The binder covers a patch of helices and neighbouring loops on 50S ribosomal protein L18 from flowering plants (Mesangiospermae), where exposed nonpolar side chains lie among charged ones. The target sequence may represent just one domain of the protein.

Target sequence: MVIPPPVRAPRVTQFLKPYVLKMHFTNQYVNAQVTHSPTATVASAASSQEKALRSTMENTRDVAAAAKIGKILGERLLLKDIPAVTVFLNRNQKYHGKVKAVIDSLREVGIKII

The binder is an antibody Fv. Its residues are marked HC for the heavy chain or LC for the light chain, and are numbered sequentially along each chain.

Starting design: VH: QVQLQQSDAELVKPGASVKISCKASGYDITDKYMHWAKQKPEQGLEWIGYIHAKYDLEKYNEKFKGKATLTADKSSSTAYMQLNSLTSEDSAVYFCKRGYLSHWGQGTTLTVSS VL: DIQMTQSPASLSVSVGETVTITCRASENIYGIIAWYQQKQGKSPQLLVYAADKLYDGVPSRFSGSGSGTQYSLKINSLQSEDFGSYYCQHISNGIVTFGGGTRLEIK

Computed backbone of the complex, before any changes:
């Protein structure tokens, strides 16, 4: 994804594109979650803080960790039959580094980024 | 009610092509993944690939690249799998499947015989 | 790619016995595994998903368990209708992998 698709959708698009990816990166961990906007609920999430994931990672906060979290989140989304997400980027997030790793891993798993 | 109705059994000659259909009812066929699997008599299941027509997603098991082509037609609510250059190794029951977990078609038996 | 080794390949048991079928993955699969039952001449039917979640309508004598690389399907107090084949399924990078299957025969 070379160019971000920054155009803000009208409110009705919330029901057409209901699944939104949000990412949070700390000094210690990677968190990614997909929310279902119409109901304001979390549809799926993955974090390097999860005991089962943390024990398999040498580093829980780097780009490799972000890629792994993206892969696992994507697989969890597939199990819920969620094929596509839009991406919410915080003001300080751009498509590179850890953000790119999460998004690219979702795409490789088979999730469409819309 | 989600239902997947597959086309009737086929008897074909080696070298021919066949197109197996999977008619969906109870949902918009383009909104969900459609998977295909192969099962030879008294053998296990082999995943062939999937298509998601709305987002132009597809993925094939490497073993079936060039052998199988997956398509879907929204107006007829039907997914298709075309198998090319048939040999006796292609004789099997083929299943369509909605999504990653459940909702299988009834199976279509393909017999390739000289 | 992740390899799924399912065992045993076949099993002959009596009604009322308890059976355990195992799938071993070549690497950690984080509970992303499902179990199917296929009776002869029929389509597979989902029993368990996400390692330990029983699909709606499946009898409680079926259960799934496991973590890391090893997962099991357990059938308590077998019934005559439980014979057939059983398969595990894993998903990685959108690629579906089935275990080799277990043929369960009732004595």
């Amino acid at each position: 994804m070379v160019i971000p698709p920054p155009v803000r959708a009208p409110r009705v698009t919330q029901f057409l594109k209901p699944y939104v990816l949000k990412m949070h990166f700390t000094n210690q961990y990677v968190n990614a979650q997909v929310t279902h906007s119409p109901t304001a609920t979390v549809a799926s999430a993955a974090s390097s803080q999860e005991k089962a994931l943390r024990s398999t990672m040498e580093n829980t906060r780097d780009v490799a960790a972000a890629a792994k979290i993206g892969k696992i989140l994507g697989e969890r989304l597939l199990l819920k039959d969620i094929p596509a997400v839009t991406v919410f980027l915080n003001r300080n997030q751009k498509y590179h580094g850890k953000v790119k790793a999460v998004i690219d891993s979702l795409r490789e798993v088979g999730i469409k980024i819309i | 009610q989600v239902q997947l109705q597959q086309s009737d059994a086929e008897l074909v000659k080696p070298g021919a092509s066949v197109k197996i259909s999977c008619k969906a009812s109870g949902y918009d066929i383009t909104d969900k993944y459609m998977h295909w699997a192969k099962q030879k008599p008294e053998q296990g299941l082999e995943w062939i690939g999937y298509i998601h027509a709305k987002y132009d997603l597809e993925k094939y098991n490497e073993k079936f690249k060039g052998k199988a082509t997956l398509t879907a037609d929204k107006s007829s609510s039907t997914a298709y799998m075309q198998l090319n250059s048939l040999t006796s190794e292609d004789s099997a029951v083929y299943f369509c499947k909605r999504g990653y977990l459940s909702h299988w078609g009834q199976g279509t038996t393909l017999t390739v015989s000289s | 790619d992740i390899q799924m080794t399912q065992s045993p390949a076949s099993l002959s048991v009596s009604v009322g016995e308890t059976v355990t079928i195992t799938c071993r993955a070549s690497e950690n699969i984080y509970g992303i595994i499902a179990w199917y039952q296929q009776k002869q001449g029929k389509s597979p039917q989902l029993l368990v998903y996400a390692a330990d979640k029983l699909y709606d309508g499946v009898p409680s004598r079926f259960s799934g368990s496991g973590s890391g690389t090893q997962y099991s399907l357990k059938i308590n107090s077998l019934q005559s209708e439980d014979f057939g084949s059983y398969y595990c399924q894993h998903i990685s990078n959108g690629i579906v992998t089935f275990g080799g299957g277990t043929r369960l025969e009732i004595k």

All structures here are predictions, and effects on binding are judged from computed interface scores, with nothing measured.

At the start, HC Tyr33, His52 and Tyr55 gather around target Pro83 in a loop, while HC Tyr100 and Leu101 rest on target Leu78 and Leu79 in the adjacent helix. LC Tyr30 lies against target Leu53, Thr56, Lys68 and Ile72.

What happens when HC Tyr50, in CDR-H2, changes to Gln?

Result: The mutant scores below the starting design and is set aside. HC Tyr50 only grazes target Val109 and Gly110, and Gln makes no lasting contact. LC Ile91 gains packing against target Leu78, but this does not offset the change. The ring may help fill the interface or support its neighbours.

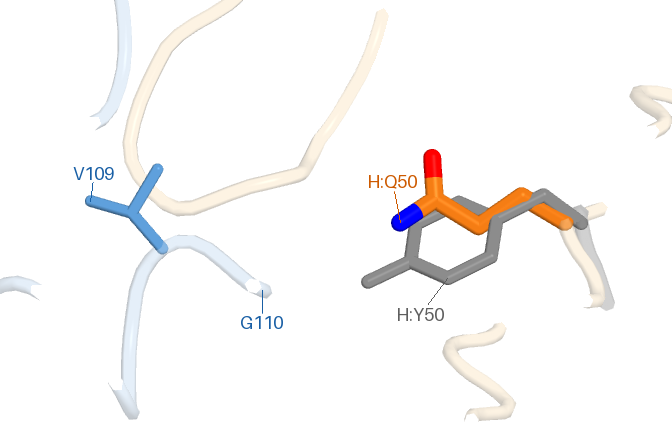
HC Tyr50 to Gln, with the old side chain in gray, the new one in orange, and target Val109 and Gly110 in blue. Each close-up shows one of several predicted models, with close polar atoms joined by dashes; only those that persist from model to model count as bonds in the text.

How does the design respond to HC Leu57 to Ile, also in CDR-H2?

Result: Predicted affinity decreases, so Leu stays. HC Leu57 packs against target Lys112, whereas Ile only brushes it, along with Pro83 and Gly110. HC Lys59 also loses its hydrogen bond to the backbone of target Glu108, although other contacts appear. Branching nearer the backbone probably makes Ile a poorer fit.

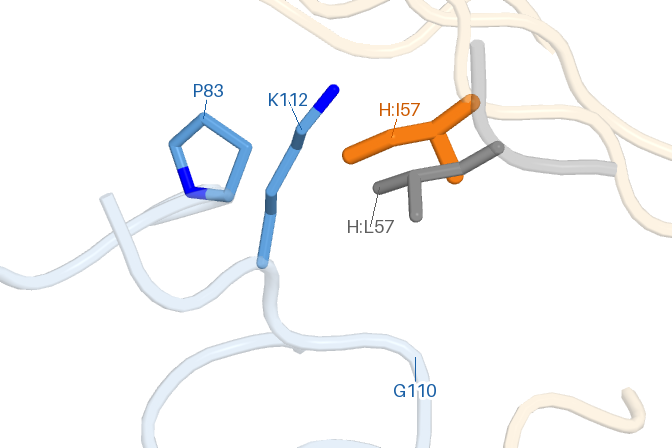
HC Leu57 to Ile, beside target Pro83, Gly110 and Lys112.

What is the effect of HC Tyr100 to Phe in CDR-H3?

Result: This mutant is predicted to bind much more tightly and becomes the best design so far. Both rings rest on target Leu78, so the contacts do not explain the gain. One possibility is that removing the hydroxyl avoids the cost of burying a polar group beside a nonpolar surface.

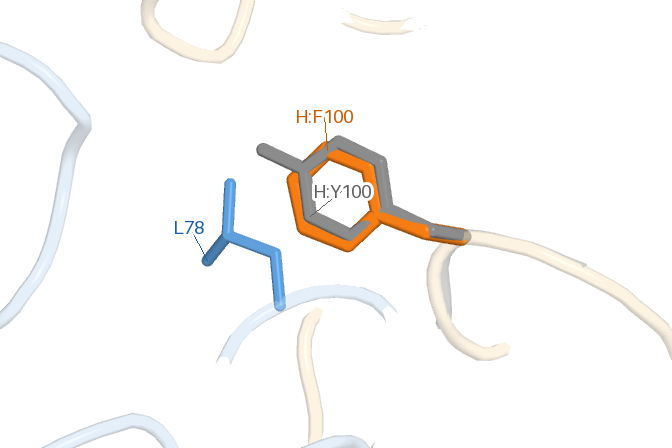
HC Tyr100 to Phe, beside target Leu78.

What follows from changing HC Ala53 to Leu in CDR-H2?

Result: The modelled interaction gets stronger, and the replacement is carried forward. Neither side chain holds a steady contact with the target, and HC Tyr33 loses its packing against target Leu78. The contacts leave this improvement unexplained, though an effect on loop shape is conceivable.

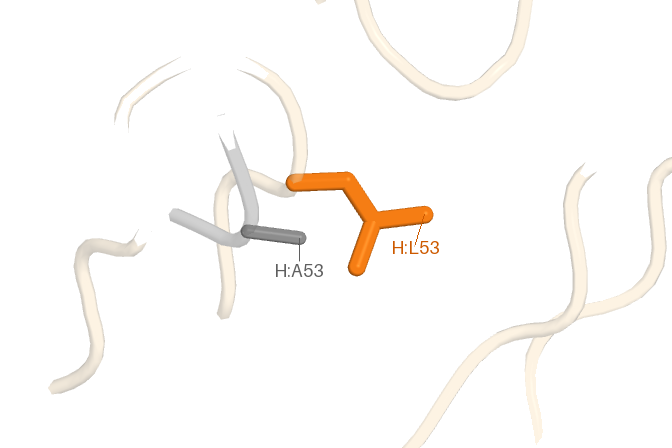
HC Ala53 to Leu, with no target residue near enough to be drawn.

How do HC Tyr55 to Lys, HC Leu101 to Asn, LC Tyr30 to Arg and LC Ile91 to Tyr fare together?

Result: The mutant is far less likely to bind, by the model, and is dropped. It cannot be placed reliably on the target, so its contacts are unknown. Previously, HC Tyr55 covered target Pro83, Ala84, Lys112 and Ile114, HC Leu101 met target Leu79, and LC Tyr30 met target Leu53 and Ile72, while LC Ile91 made only glancing contact. Putting polar or charged groups at several packing sites is a plausible cause, but no single replacement can be blamed.

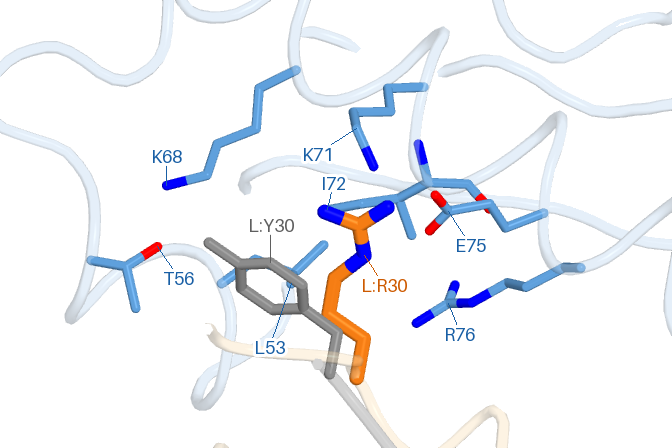
LC Tyr30 to Arg, laid onto the earlier design's pose, near target Leu53, Thr56, Lys68 and Ile72.

What comes of combining HC His52 to Tyr, HC Ser102 to Glu, LC Ser92 to Asp and LC Asn93 to Phe?

Result: Predicted affinity increases, and all four replacements join the best design so far. In CDR-L3, LC Asp92 trades serine's hydrogen bonds to target Lys71 and Glu75 for a salt bridge with Lys71, though it sits near the like charge of Glu75. LC Phe93 keeps the backbone hydrogen bond to target Glu75 and adds packing against Lys71, Glu108 and Val109. HC Tyr52 rests on target Pro83 as His did, and HC position 102 still has no steady contact. The LC contacts could explain the gain, but their contribution is not isolated.

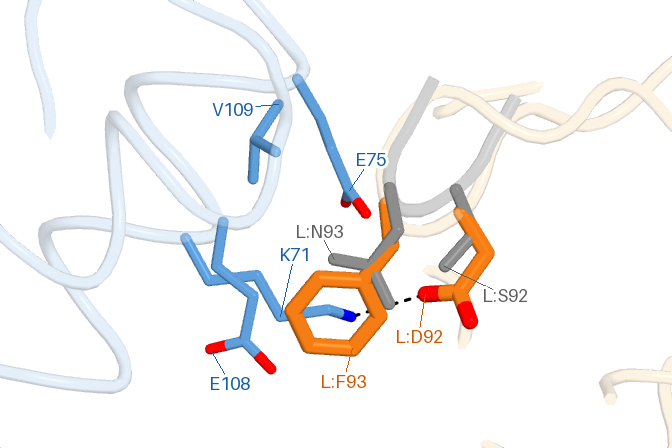
LC Asn93 to Phe and LC Ser92 to Asp, with target Lys71, Glu75, Glu108 and Val109.

What does HC Phe100 to Ser do in CDR-H3?

Result: The mutant is predicted to bind more weakly, and Phe is retained. Ser hydrogen-bonds to target Asp81 and the backbone of Leu78 and Leu79, and it lies against Leu79, but the ring's packing on Leu78 is gone. New hydrogen bonds must replace bonds to water, so they may repay too little of that loss.

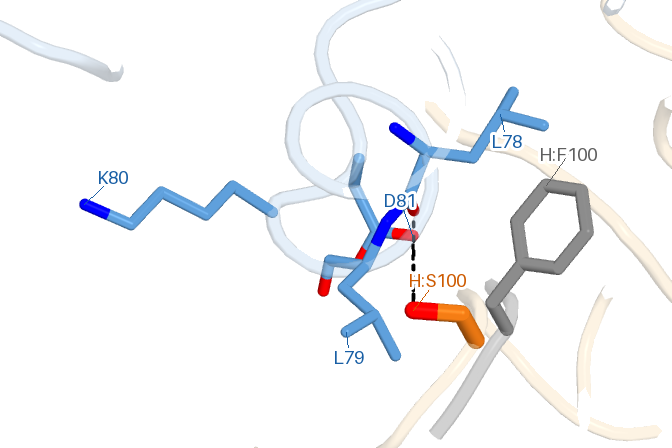
HC Phe100 to Ser, near target Leu78, Leu79 and Asp81.

How does LC Phe93 to Lys affect the design?

Result: Predicted affinity is about unchanged, and Phe stays. Lys keeps the packing against target Lys71 and the backbone hydrogen bond to Glu75, but gives up Glu108 and Val109. Meanwhile, LC Gly94 gains a backbone hydrogen bond with target Val109. That bond may compensate, or the ring's extra contacts may count for little.

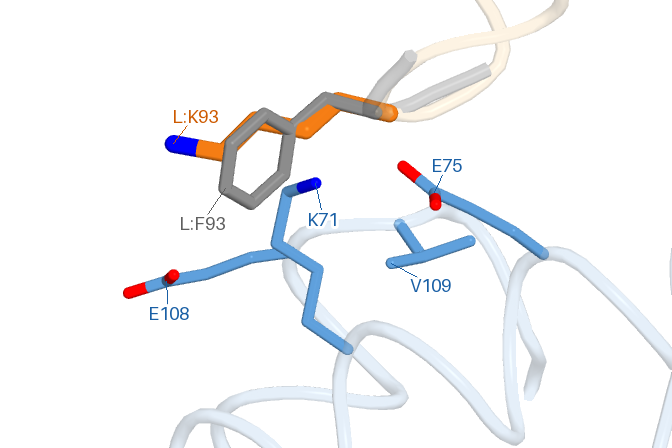
LC Phe93 to Lys, with target Lys71, Glu75, Glu108 and Val109.

What happens with HC Tyr33 to His, HC Tyr52 to Phe, HC Tyr55 to Glu and HC Leu101 to Ser in one mutant?

Result: The modelled interaction gets much weaker, and none is kept. HC His33 and Phe52 still meet target Pro83, though His33 lacks tyrosine's packing against target Asp81. HC Glu55 forms a salt bridge with target Lys112 but no longer covers Pro83, Ala84 or Ile114. HC Ser101 exchanges packing on target Leu79 for hydrogen bonds to its backbone and to Asp81. Taken together, the new polar contacts seem a poor substitute for the lost nonpolar coverage.

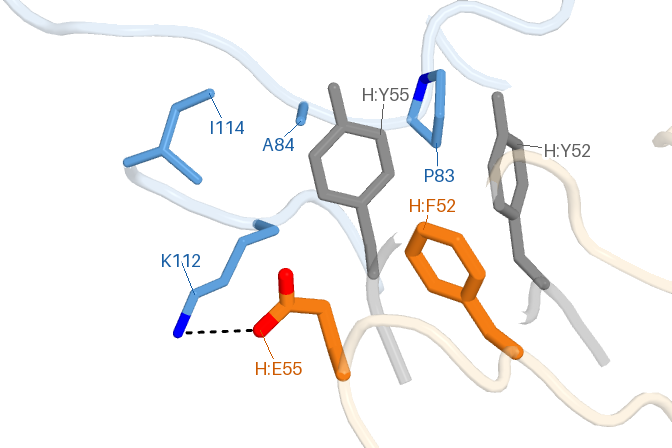
HC Tyr55 to Glu and HC Tyr52 to Phe, with target Pro83, Ala84, Lys112 and Ile114.

Where do HC Tyr33 to Asn, HC Tyr55 to Asp, HC Leu57 to Thr and LC Ile91 to Thr take the design?

Result: The mutant scores far below the best design so far and is discarded. The model finds no dependable placement for it. The original side chains lay against target Asp81, Pro83, Ala84, Lys112, Ile114 and Leu79. Each replacement is smaller and more polar, so together they probably remove too much packing surface.

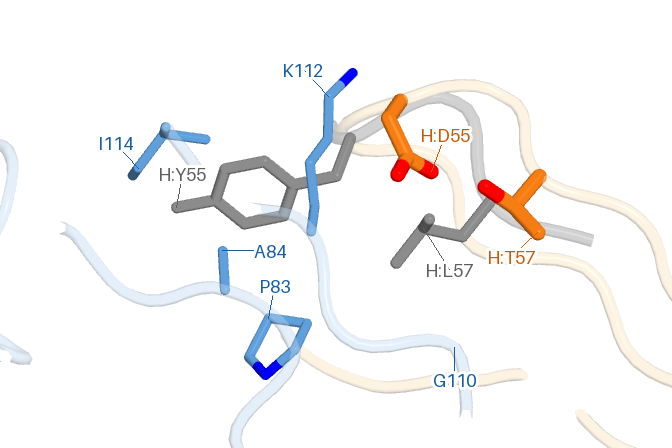
HC Tyr55 to Asp and HC Leu57 to Thr, laid onto the earlier design's pose, near target Pro83, Ala84, Lys112 and Ile114.

What is the joint effect of HC Gly99 to Ala, HC Leu101 to Gly, LC Tyr30 to Thr and LC Ile32 to Tyr?

Result: By the model, binding becomes much less likely, so the design stays as it is. The mutant's position on the target is too uncertain to give contacts. It lacks the HC Leu101 side chain that met target Leu79, and the LC Tyr30 that covered target Leu53, Thr56 and Ile72 and hydrogen-bonded to Lys68. Added bulk at LC position 32, by target Glu75 and Leu79, or at HC position 99, by target Asp81, might also cause crowding. These possibilities cannot be separated.

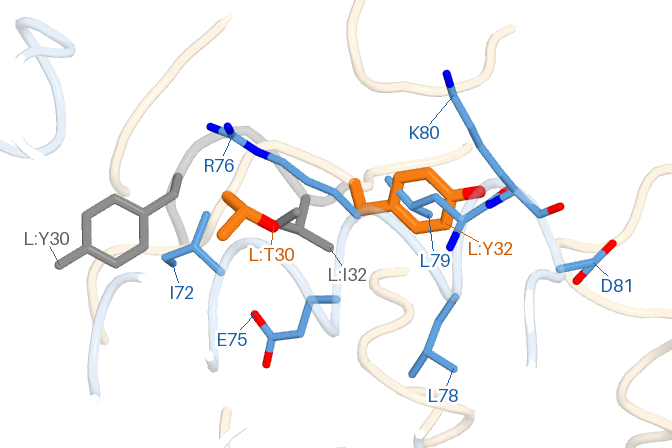
LC Tyr30 to Thr and LC Ile32 to Tyr, laid onto the earlier design's pose, near target Ile72, Glu75, Arg76 and Leu79.

How does a mutant with HC Tyr50 to Asn, HC Leu101 to Met, LC Ile32 to Val and LC Phe93 to Met compare?

Result: Predicted affinity decreases sharply, and the set is rejected. HC Met101 only skims target Leu79, and LC Val32 keeps target Glu75 but loses Leu79. LC Met93 holds target Glu108 and Val109 but loses Lys71 and the backbone bond to Glu75. HC Asn50 lacks tyrosine's faint contact with target Gly110. Looser packing along the helix may be responsible, which suggests that shape matters even among nonpolar side chains.

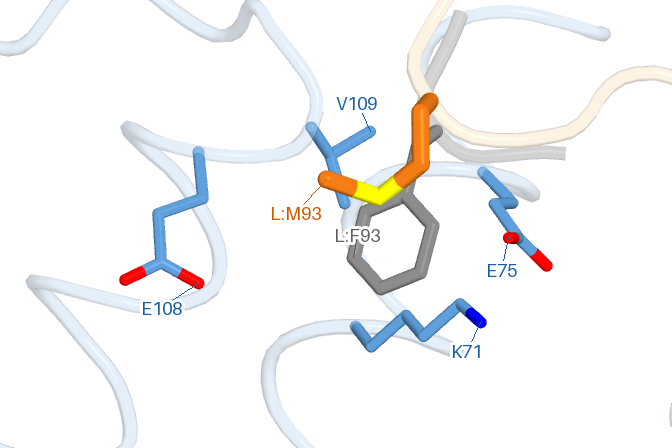
LC Phe93 to Met, with target Lys71, Glu75, Glu108 and Val109.

What does LC Phe93 to Leu do?

Result: The mutant scores about level with the best design so far, which keeps Phe. Leu reproduces the packing against target Lys71, Glu108 and Val109 and the backbone hydrogen bond to Glu75. As with Lys, an aromatic ring appears unnecessary here.

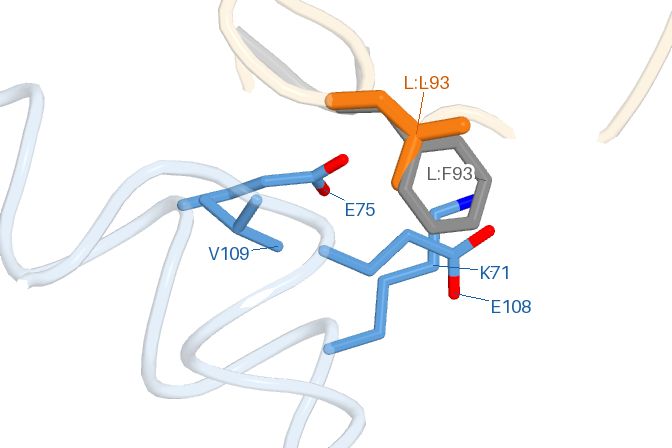
LC Phe93 to Leu, with target Lys71, Glu75, Glu108 and Val109.

What follows from LC Ile91 to Val in CDR-L3?

Result: The modelled interaction is essentially as strong as before, and Ile remains. Both side chains reach target Leu79, and HC Phe100 now touches that residue too. The shorter side chain is probably tolerated because the leucine stays covered.

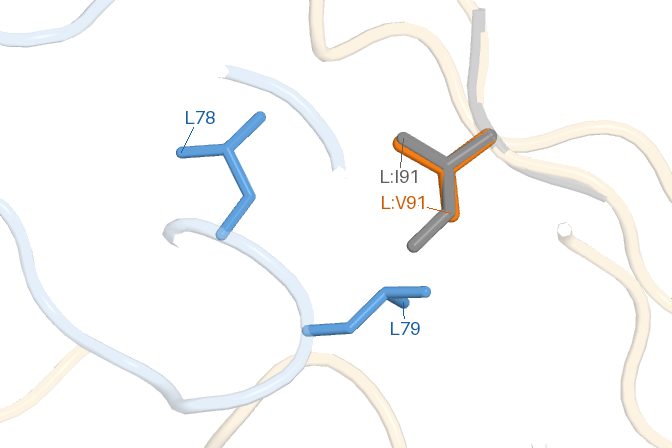
LC Ile91 to Val, beside target Leu78 and Leu79.

How does the design respond to HC Phe100 to Ile?

Result: It is predicted to bind far more weakly, so Phe is kept. Ile preserves the backbone hydrogen bond to target Asp81 but packs against Leu79 instead of Leu78. Both Ile and Ser lose that Leu78 contact, which suggests it matters, and Ile lacks serine's added hydrogen bonds. Contact alone is not enough, since Tyr also makes it and scores well below Phe.

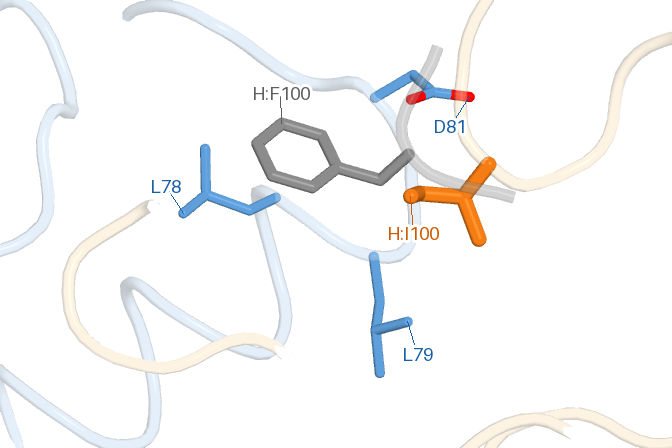
HC Phe100 to Ile, near target Leu78, Leu79 and Asp81.

What happens when HC Tyr33, in CDR-H1, changes to Met?

Result: This mutant is much less likely to bind, by the model, and is not adopted. HC Tyr33 lies against target Asp81 and Pro83, whereas with Met no trustworthy arrangement of the complex emerges. A flexible chain may be unable to replace the broad, rigid ring against this loop.

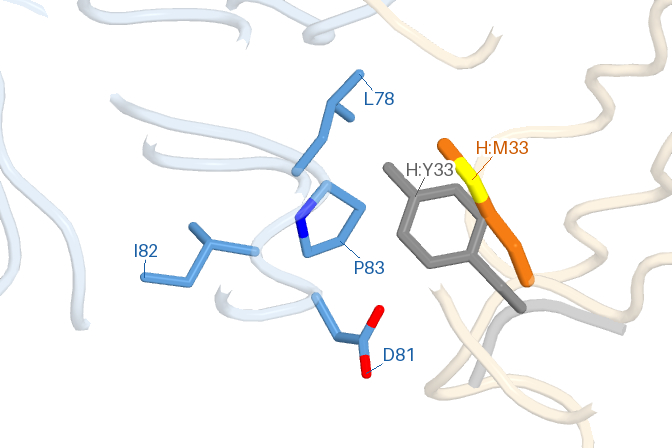
HC Tyr33 to Met, laid onto the earlier design's pose, near target Leu78, Asp81, Ile82 and Pro83.

The overall best design carries HC His52 to Tyr, HC Ala53 to Leu, HC Tyr100 to Phe, HC Ser102 to Glu, LC Ser92 to Asp and LC Asn93 to Phe. It scores far above the start, and its interface is predicted with confidence.

Final design: VH: QVQLQQSDAELVKPGASVKISCKASGYDITDKYMHWAKQKPEQGLEWIGYIYLKYDLEKYNEKFKGKATLTADKSSSTAYMQLNSLTSEDSAVYFCKRGFLEHWGQGTTLTVSS VL: DIQMTQSPASLSVSVGETVTITCRASENIYGIIAWYQQKQGKSPQLLVYAADKLYDGVPSRFSGSGSGTQYSLKINSLQSEDFGSYYCQHIDFGIVTFGGGTRLEIK

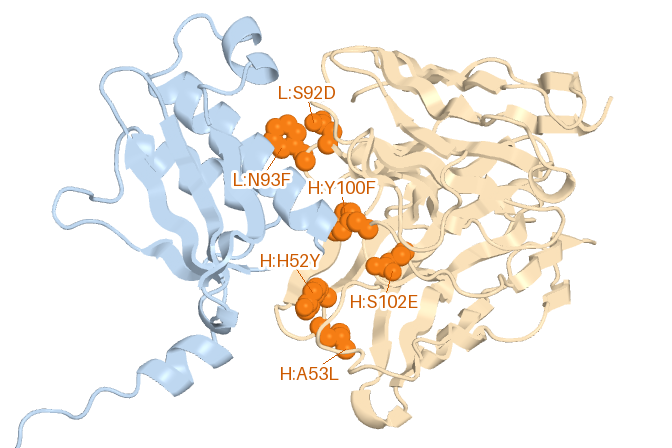
The whole final complex, with the target in pale blue, the binder in pale orange, and side chains that differ from the start as orange spheres.

For this target, the predictions favor well-fitted nonpolar coverage of Leu78, Leu79 and Pro83. Single replacements give the clearest support to Phe at HC 100 against target Leu78 and Tyr at HC 33 against target Asp81 and Pro83. They also favor Leu at HC 57 against target Lys112, along with HC Tyr50 and Leu53, despite their scant direct contact.

Combined replacements suggest, less firmly, keeping HC Tyr55 over target Pro83 and Ile114, HC Leu101 and LC Ile32 on target Leu79, and LC Tyr30 on target Leu53 and Ile72. A ring at HC 52 and Asp at LC 92, paired with target Lys71, belong to a favored set. There is more freedom at LC 93, where Phe, Leu and Lys score alike, and at LC 91, where Ile and Val do.

The predictions argue against trading the main packing residues for small polar or charged ones, even when hydrogen bonds or a salt bridge result, and against assuming that one nonpolar side chain can stand in for another.